Researcher: Our target is the transcriptional regulator WhiB, and the binder is a nanobody. What are the two sequences?

Modeller: They are these, each numbered straight along its chain, so the nanobody numbers follow no antibody scheme.
Target, WhiB: MFTEELRVRDPWKQYANCLGVDPDLFFPERGASTKEAKRVCGACVVRSECLEYALANGEKFGIWGGMSERERRRVRRERAEARREASESATA
Binder, starting design: QVQLQESGGGLVQAGGSLRLTCALSERIFDDYSMGWFRQPPGKEREFVASLRGSIDRTHYTDSVKGRFTISRDNAENTLYLQMNSLKTEDTAVYYCAATDIFTRFREEYVKYWGQGTQVTVSS

The two are predicted to dock like this:
Amino acid sequence: MFTEELRVRDPWKQYANCLGVDPDLFFPERGASTKEAKRVCGACVVRSECLEYALANGEKFGIWGGMSERERRRVRRERAEARREASESATA
Amino acid sequence: QVQLQESGGGLVQAGGSLRLTCALSERIFDDYSMGWFRQPPGKEREFVASLRGSIDRTHYTDSVKGRFTISRDNAENTLYLQMNSLKTEDTAVYYCAATDIFTRFREEYVKYWGQGTQVTVSS
């Protein structure tokens, strides 16, 4: 039993605050301010889903879930560290 | 697996019209921006038109503004490119393309490509 509803891929996307905004805002040129893009993301009810989507897809450029490329790299490092610490505790 | 299939290309005289169709294997207009690129003979592939499906916002390259219209039909799950007042310079292979709805519609962000349909405009 399959239904067409089971094929909806990312239903959270329809609630994103940035859909009415020019995508270029979220892909600033080198050295340009990210302040306005982050403000738009800050008001987004699906900010967490957007961030996880970008992390899972390995998005290298742009502001996703209110986070720059550098900030997302930091999140990945922090999660890898936490995973390693959990593994060390389980073996100790 | 999103599949894109173009049709409607062919040979047409300058000043004529063609309607390109891109059939989609899945309902993706809410998740993706859709559009068209073209590759003229001996040249790099270039942007033609895009549609951000969730809000129906369109963009066109300058050389086709006023002559080409991008549109969609949700019921038929189809993207269109209506090409009017065709010029010999419009001769190219036309590709349907999809990018994530949140990114720019640029070749480097394209996730799914069609196989292309040839449009030849004779003088």
């Amino acid at each position: 039993m399959f239904t067409e509803e089971l094929r909806v891929r990312d239903p959270w996307k329809q609630y994103a605050n940035c859909l009415g905004v020019d995508p270029d805002l979220f892909f600033p040129e080198r050295g340009a301010s990210t302040k306005e893009a982050k403000r738009v993301c800050g008001a987004c009810v699906v900010r967490s889903e957007c961030l996880e989507y970008a992390l899972a897809n390995g998005e290298k450029f742009g502001i996703w879930g209110g986070m720059s490329e550098r900030e997302r790299r930091r999140v990945r490092r922090e999660r890898a560290e936490a995973r390693r610490e959990a593994s060390e505790s389980a073996t100790a | 697996q999103v599949q894109l299939q173009e049709s409607g290309g062919g040979l047409v005289q300058a000043g004529g019209s063609l309607r390109l169709t891109c059939a989609l294997s899945e309902r993706i207009f809410d998740d993706y921006s859709m559009g068209w690129f073209r590759q003229p003979p001996g040249k790099e592939r270039e942007f033609v038109a895009s549609l951000r499906g969730s809000i129906d916002r369109t963009h066109y390259t300058d050389s086709v503004k006023g002559r080409f219209t991008i549109s969609r039909d949700n019921a038929e799950n189809t993207l269109y490119l209506q090409m009017n007042s065709l010029k010999t310079e419009d001769t190219a292979v036309y590709y349907c393309a999809a990018t994530d709805i949140f990114t720019r519609f640029r070749e480097e962000y394209v996730k799914y490509w069609g196989q292309g349909t040839q449009v030849t405009v004779s003088s």

Researcher: Where does the nanobody sit, and how far can I trust the picture?

Modeller: It sits on a patch built from the target's helix residues, such as Trp12, Lys13, Leu19, Asp24 and Tyr53, and loop residues, such as Arg9, Phe27, Glu59 and Trp64. In the model, binder CDR3 does most of the work: Phe102 lies in a largely greasy patch around the target's Trp12, Leu19 and Trp64, while Asp100 pairs with Lys13 and Arg104 with Asp24. Structures and outcomes alike are computed; no experiment stands behind them.

Researcher: Start with two CDR3 edits made together, D100S and R104H. What happens?

Modeller: This candidate scores far below the starting design, which stays the working design. Asp100 had a salt bridge to the target's Lys13 and a hydrogen bond to Tyr53; Arg104 had a salt bridge to Asp24. The model finds no trustworthy pose for the pair. Serine carries no charge, so losing the Lys13 pairing may contribute, but the two edits can't be separated.

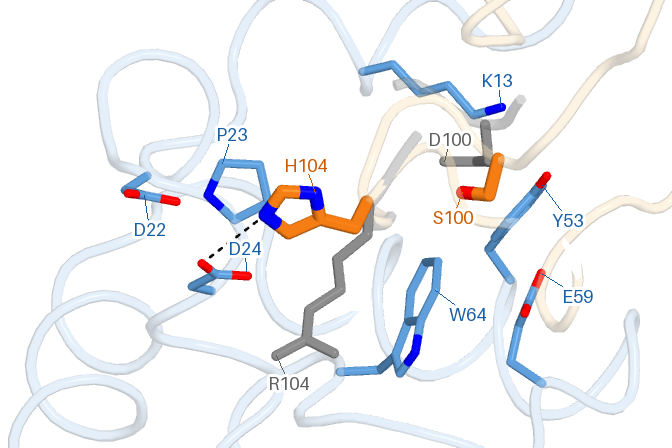
D100S and R104H, old side chains gray and new ones orange, with the target's Lys13, Asp22, Pro23, Asp24, Tyr53, Glu59 and Trp64 in blue. These views use one predicted model apiece and draw its polar contacts as dashes; the discussion ignores those that don't recur across predictions.

Researcher: What about D31W in CDR1 with K111L in CDR3?

Modeller: It is far less likely to bind, by the model, so nothing carries over. Asp31 touched the target's Lys13 and made a backbone hydrogen bond to it, though it also sat near the like-charged Asp10. Lys111 only grazed Tyr53 and Asn57. The docked arrangement is no longer reliable. Perhaps the bulky tryptophan fits poorly where a small aspartate sat.

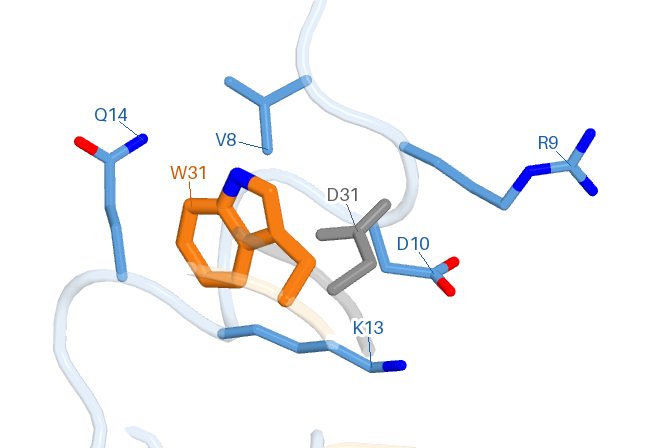
D31W beside the target's Val8, Arg9, Asp10, Lys13 and Gln14.

Researcher: Next, T103I with K111F, both in CDR3?

Modeller: Again the candidate falls far below the working design, which is kept. Thr103 rests against the target's Phe27 and Trp64, a setting where a greasy isoleucine looks reasonable on paper. Lys111 has only light contact. With no dependable pose, the contacts don't show which edit does the harm.

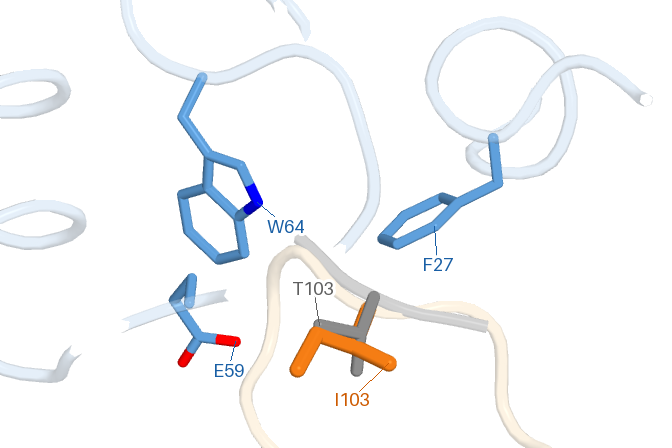
T103I beside the target's Phe27, Glu59 and Trp64.

Researcher: Now T103I again, this time paired with R104T?

Modeller: This one scores far above the working design and replaces it, so Ile103 and Thr104 carry forward. Ile103 keeps the contacts with the target's Phe27 and Trp64. Thr104 gives up Arg104's salt bridge to Asp24 but hydrogen-bonds to that residue and touches Pro23 and Phe27. Meanwhile the binder's Arg106 now forms salt bridges with Asp24 and Glu29 and hydrogen-bonds to the backbone of Phe27. A plausible reading is that the smaller threonine leaves Asp24 open to Arg106. Some contacts from Asp31 and Ile101 are lost, and the pair's gain can't be divided.

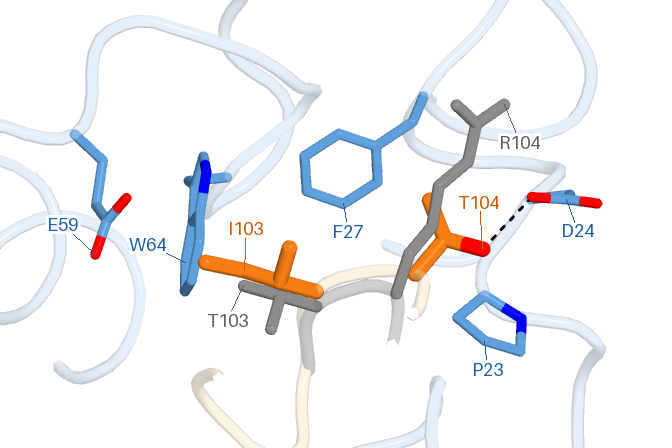
T103I and R104T beside the target's Pro23, Asp24, Phe27, Glu59 and Trp64.

Researcher: From there, D31L with I103K?

Modeller: Far less likely to bind, by the model; the working design stands. Asp31 now has only an unfavorable closeness to the target's Asp10, whereas Ile103 packs between Phe27 and Trp64. No pose holds up. A charged lysine probably suits that aromatic spot badly, though D31L may share the blame.

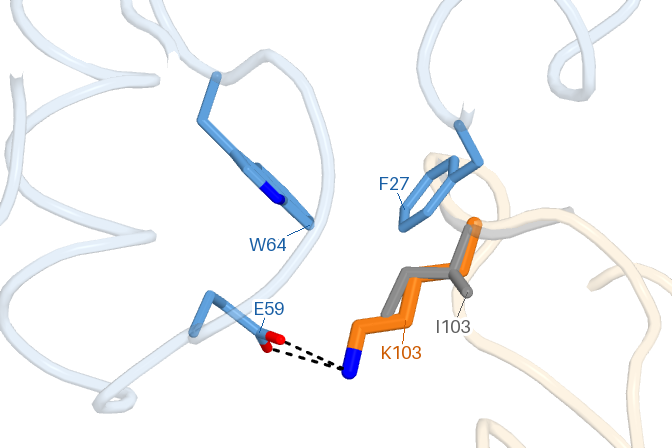
I103K beside the target's Phe27, Glu59 and Trp64.

Researcher: How about E26D in CDR1 and I55D in CDR2?

Modeller: The candidate scores above the working design, by a plain margin, and both edits are carried forward. Yet neither new side chain does much: Asp26, like Glu26 just before it, has no lasting contact, and Asp55 merely brushes the target's Leu19, as Ile55 did. Elsewhere, the binder's Ile28 gains contact with Val8, and Asp31 is no longer close to Asp10. These changes are too small to explain the gain with confidence.

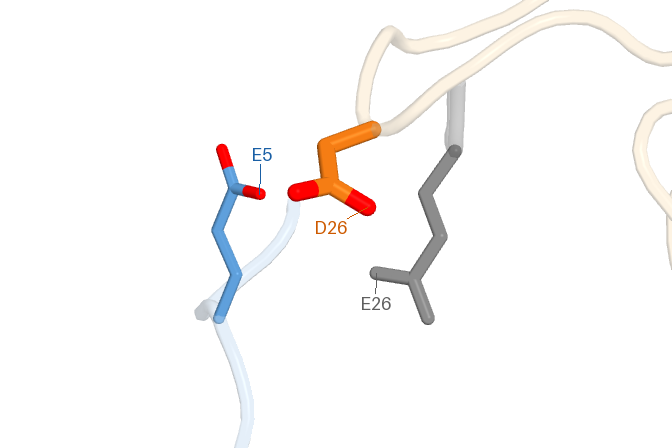
E26D, with the target's Glu5 nearby.

Researcher: And R52E in CDR2 with R106W in CDR3?

Modeller: That drops far below the working design, which remains. The side chain of Arg52 hydrogen-bonds to the backbone of the target's Leu19, and Arg106 holds Asp24, Glu29 and the backbone of Phe27. The model offers no convincing pose for the replacements. Tryptophan can't form Arg106's salt bridges, a likely part of the loss, but R52E is not cleared.

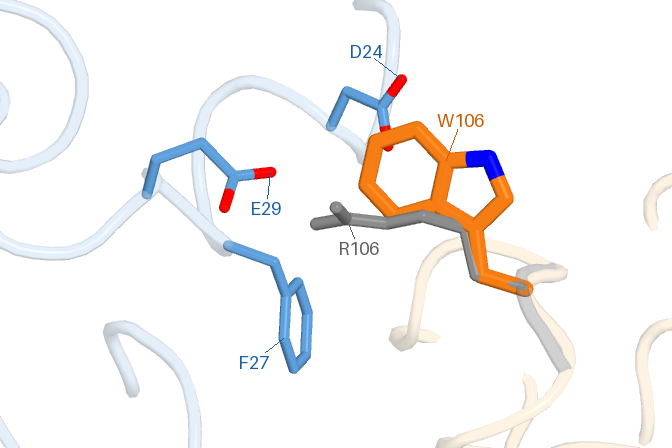
R106W laid onto the earlier design's pose, beside the target's Asp24, Phe27 and Glu29.

Researcher: What do R57K in CDR2 and D100G in CDR3 do?

Modeller: Together they make binding far less likely, by the model, and neither is kept. Arg57 has only slight contact with the target's Gly20, Val21 and Asp22. Asp100 hydrogen-bonds to Tyr53 and packs on it, despite the nearby negative charge of Glu59. The pose is lost. Glycine has no side chain to replace the Tyr53 contact, which may matter more than the mild arginine-to-lysine swap.

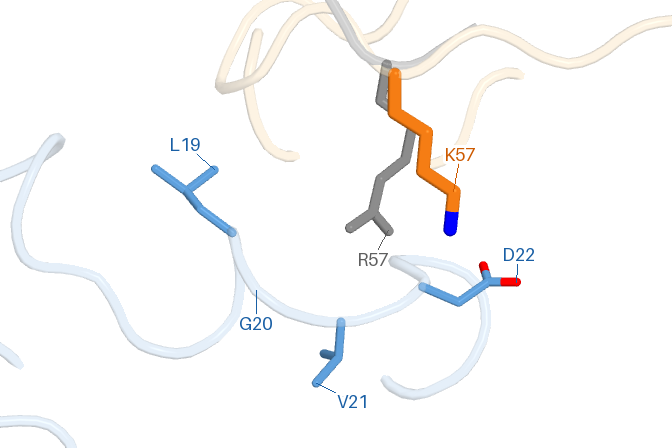
R57K laid onto the earlier design's pose, beside the target's Leu19, Gly20, Val21 and Asp22.

Researcher: Then Y32W in CDR1 with S54L in CDR2?

Modeller: It scores plainly above the working design and takes its place, with Trp32 and Leu54 carried forward. Ser54 had only light contact with the target's Arg9 and Leu19; Leu54 packs on Lys13 and Leu19. The side chain of Arg57 also gains a hydrogen bond to the backbone of Leu19, and Ile101 settles on Lys13. Trp32, like Tyr32, has no steady contact. The added greasy surface of Leu54 fits the gain, though Y32W was never tested apart.

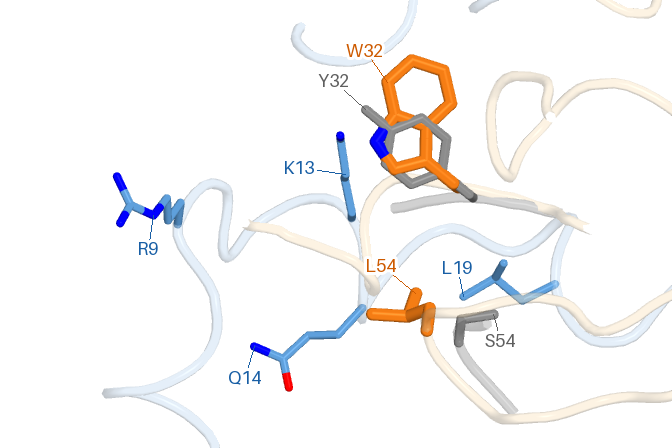
Y32W and S54L beside the target's Arg9, Lys13, Gln14 and Leu19.

Researcher: Try R106K with K111P?

Modeller: The candidate is less likely to bind, by the model, though not drastically; the working design holds. Lys106 keeps the salt bridge with the target's Asp24 but loses Glu29 and the backbone of Phe27. Pro111 loses Lys111's salt bridge with Glu59. Asp100 regains one with Lys13, while contacts from Arg57, Ile101 and Phe102 thin out. Positive charge alone seems not to replace all that arginine does.

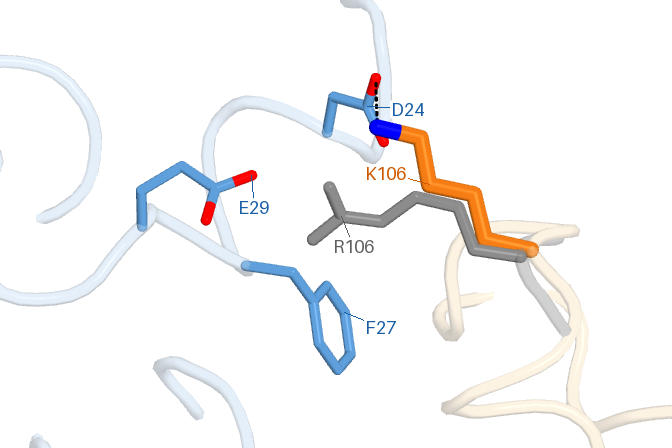
R106K beside the target's Asp24, Phe27 and Glu29.

Researcher: D30Y in CDR1 with R106I?

Modeller: Far below the working design, so both are dropped. Tyr30 actually gains contact, resting on the target's Arg7 and Val8 where Asp30 only grazed Arg7. Ile106, however, has no steady contact and gives up every bond Arg106 made to Asp24, Glu29 and Phe27. An uncharged side chain can't answer those acids, which probably outweighs the new CDR1 contact.

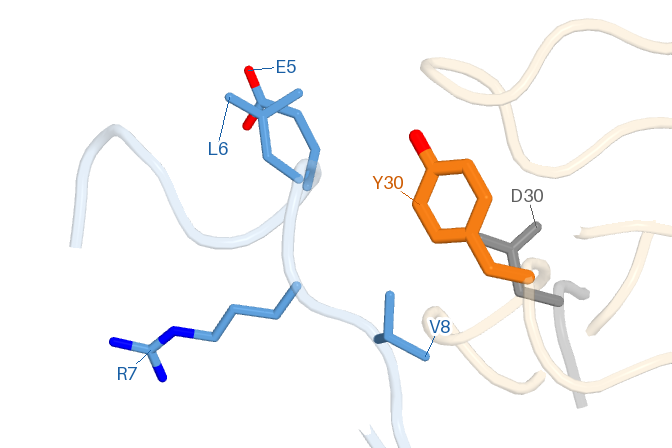
D30Y beside the target's Glu5, Leu6, Arg7 and Val8.

Researcher: I28V in CDR1 and F102Y in CDR3 look gentle. What happens?

Modeller: The candidate is nonetheless far less likely to bind, by the model, and the working design stays. Val28 touches the target's Val8 as well as Arg9. Tyr102 keeps most of Phe102's contacts and adds a hydrogen bond to the backbone of Lys13, but loses Tyr53. Arg57's bond to Leu19 also goes. The extra hydroxyl may sit poorly in a mostly greasy patch, but the contacts alone don't account for so large a fall.

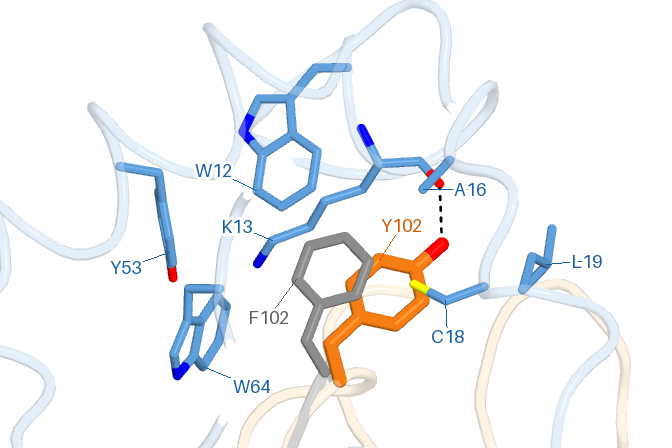
F102Y beside the target's Trp12, Lys13, Ala16, Cys18, Leu19, Tyr53 and Trp64.

Researcher: Back to CDR1, with R27N and D31P?

Modeller: This scores far below the working design, and neither is kept. Arg27 packs on the target's Arg9 despite the matching charge, and Asp31 now has a salt bridge with Lys13. The model can't settle on a pose for the pair. Proline has no charge to offer Lys13, a likely cost, though R27N might also hurt.

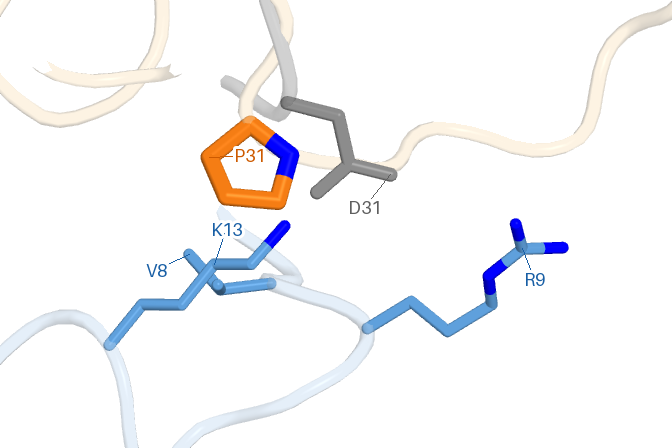
D31P beside the target's Val8, Arg9 and Lys13.

Researcher: T104L with Y109D, both in CDR3?

Modeller: Far less likely to bind, by the model; the working design is unchanged. Thr104 hydrogen-bonds to the target's Asp24 and touches Pro23 and Phe27, while Tyr109 packs on Phe27 and Phe61. No firm pose survives. Leucine can't make the Asp24 hydrogen bond, and aspartate brings charge to two aromatic rings, so either edit could be at fault.

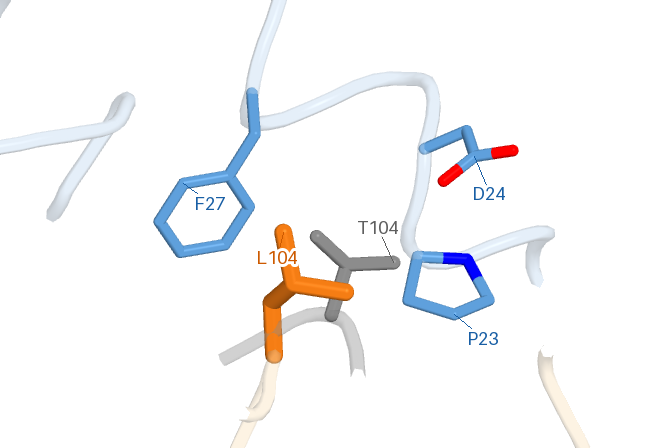
T104L beside the target's Pro23, Asp24 and Phe27.

Researcher: I103V with R106H?

Modeller: It scores below the working design, a moderate setback, and is not kept. Val103 still packs on the target's Phe27 and Trp64. His106 retains only a hydrogen bond to Asp24, without the links to Glu29 and the Phe27 backbone, and Lys111 loses its salt bridge with Glu59. The thinner set of polar contacts around position 106 is the likelier cause.

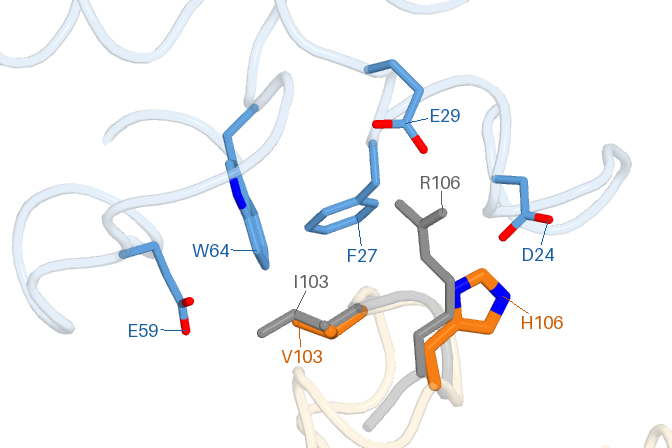
I103V and R106H beside the target's Asp24, Phe27, Glu29, Glu59 and Trp64.

Researcher: And D30T with I103M?

Modeller: Somewhat less likely to bind, by the model, so the working design stays. Thr30 gains contact with the target's Leu6 and a hydrogen bond to the backbone of Arg7; Met103 still covers Phe27 and Trp64. Asp26, Leu54 and Asp100 pick up contacts too, and only Ile101's hold on Lys13 goes. The contacts don't explain this result.

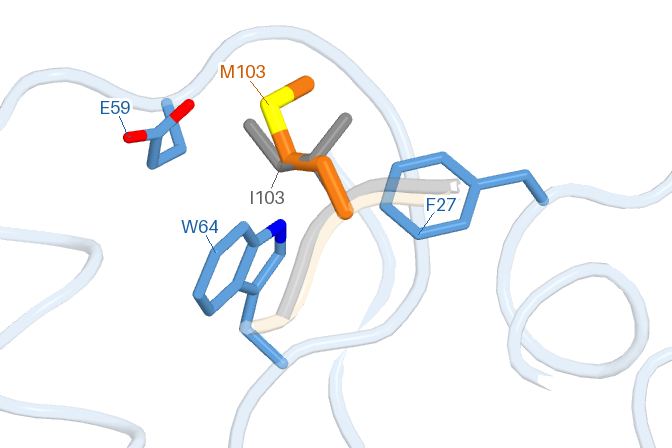
I103M beside the target's Phe27, Glu59 and Trp64.

Researcher: R52T in CDR2 with Y109I in CDR3?

Modeller: Far below the working design, which is kept. Arg52 hydrogen-bonds to the backbone of the target's Leu19 and packs on that residue; Tyr109 lies against Phe27 and Phe61. The predicted pose falls apart. Threonine is much shorter than arginine and may not reach Leu19, but the loss of the tyrosine ring could matter as much.

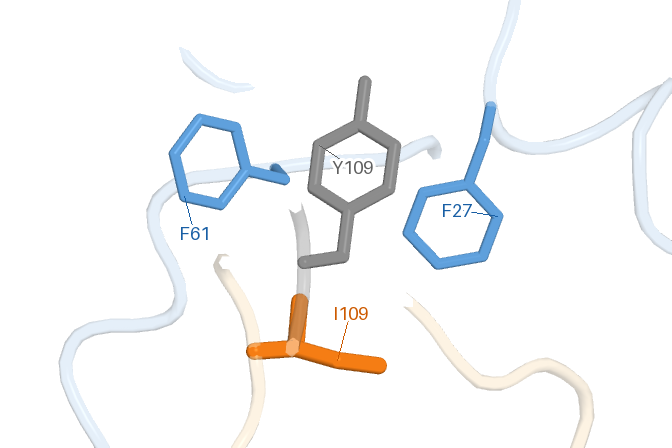
Y109I beside the target's Phe27 and Phe61.

Researcher: R52Q with Y109V?

Modeller: Also far less likely to bind, by the model, and neither edit is kept. The same contacts to the target's Leu19, Phe27 and Phe61 are at stake, and again no pose is credible. Glutamine is polar but uncharged, and valine is smaller than tyrosine and has no ring. Which loss dominates remains open.

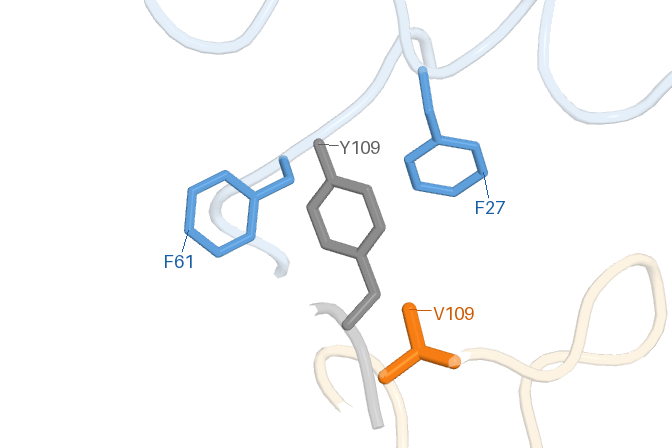
Y109V beside the target's Phe27 and Phe61.

Researcher: Which design comes out on top overall?

Modeller: The one reached with Y32W and S54L. It also carries T103I, R104T, E26D and I55D, scores far above the start, and has a confident predicted interface.
Binder, final design: QVQLQESGGGLVQAGGSLRLTCALSDRIFDDWSMGWFRQPPGKEREFVASLRGLDDRTHYTDSVKGRFTISRDNAENTLYLQMNSLKTEDTAVYYCAATDIFITFREEYVKYWGQGTQVTVSS

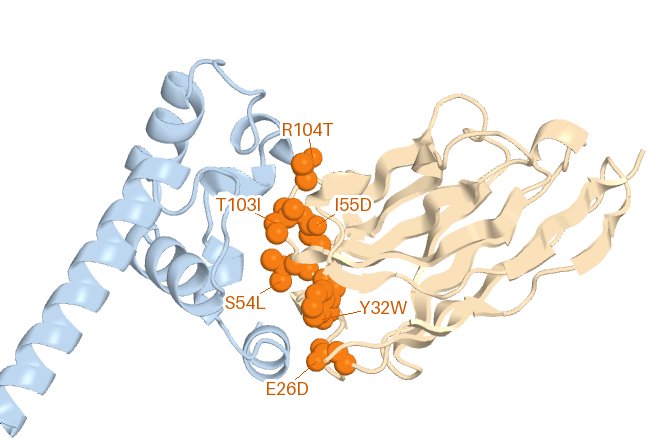
The whole final complex, target pale blue and binder pale orange, with the side chains that differ from the start as orange spheres.

Researcher: So what does this target want from a binder?

Modeller: The predictions favor a greasy CDR3 center flanked by well-placed charges. Keep Phe102 on the patch around the target's Trp12, Leu19 and Trp64; even tyrosine came with a large loss. At 103, favor isoleucine against Phe27 and Trp64: valine and methionine keep the contact but scored lower in their pairs, and lysine's pair fared far worse. At 109, keep the aromatic tyrosine, since aspartate, isoleucine and valine all came with large losses.

For polar contacts, favor a small hydrogen-bonding threonine at 104, facing Asp24, and arginine at 106, reaching Asp24, Glu29 and the backbone of Phe27. Lysine and histidine there came with moderate losses, tryptophan and isoleucine with large ones. Keep Asp100 near Tyr53, Arg52 on Leu19 and Asp31 by Lys13; no replacement tried at these positions helped. Lys111 is also best left alone, though its role is less clear.

In CDR2, leucine at 54 is favored for its cover of Lys13 and Leu19. The benefits seen with E26D, I55D and Y32W have no clear contact behind them. Avoid putting charge against the aromatic residues or stripping it from positions facing Asp24, Glu29 or Lys13. Most of these lessons come from paired edits, so treat each as a lead, not a proven rule.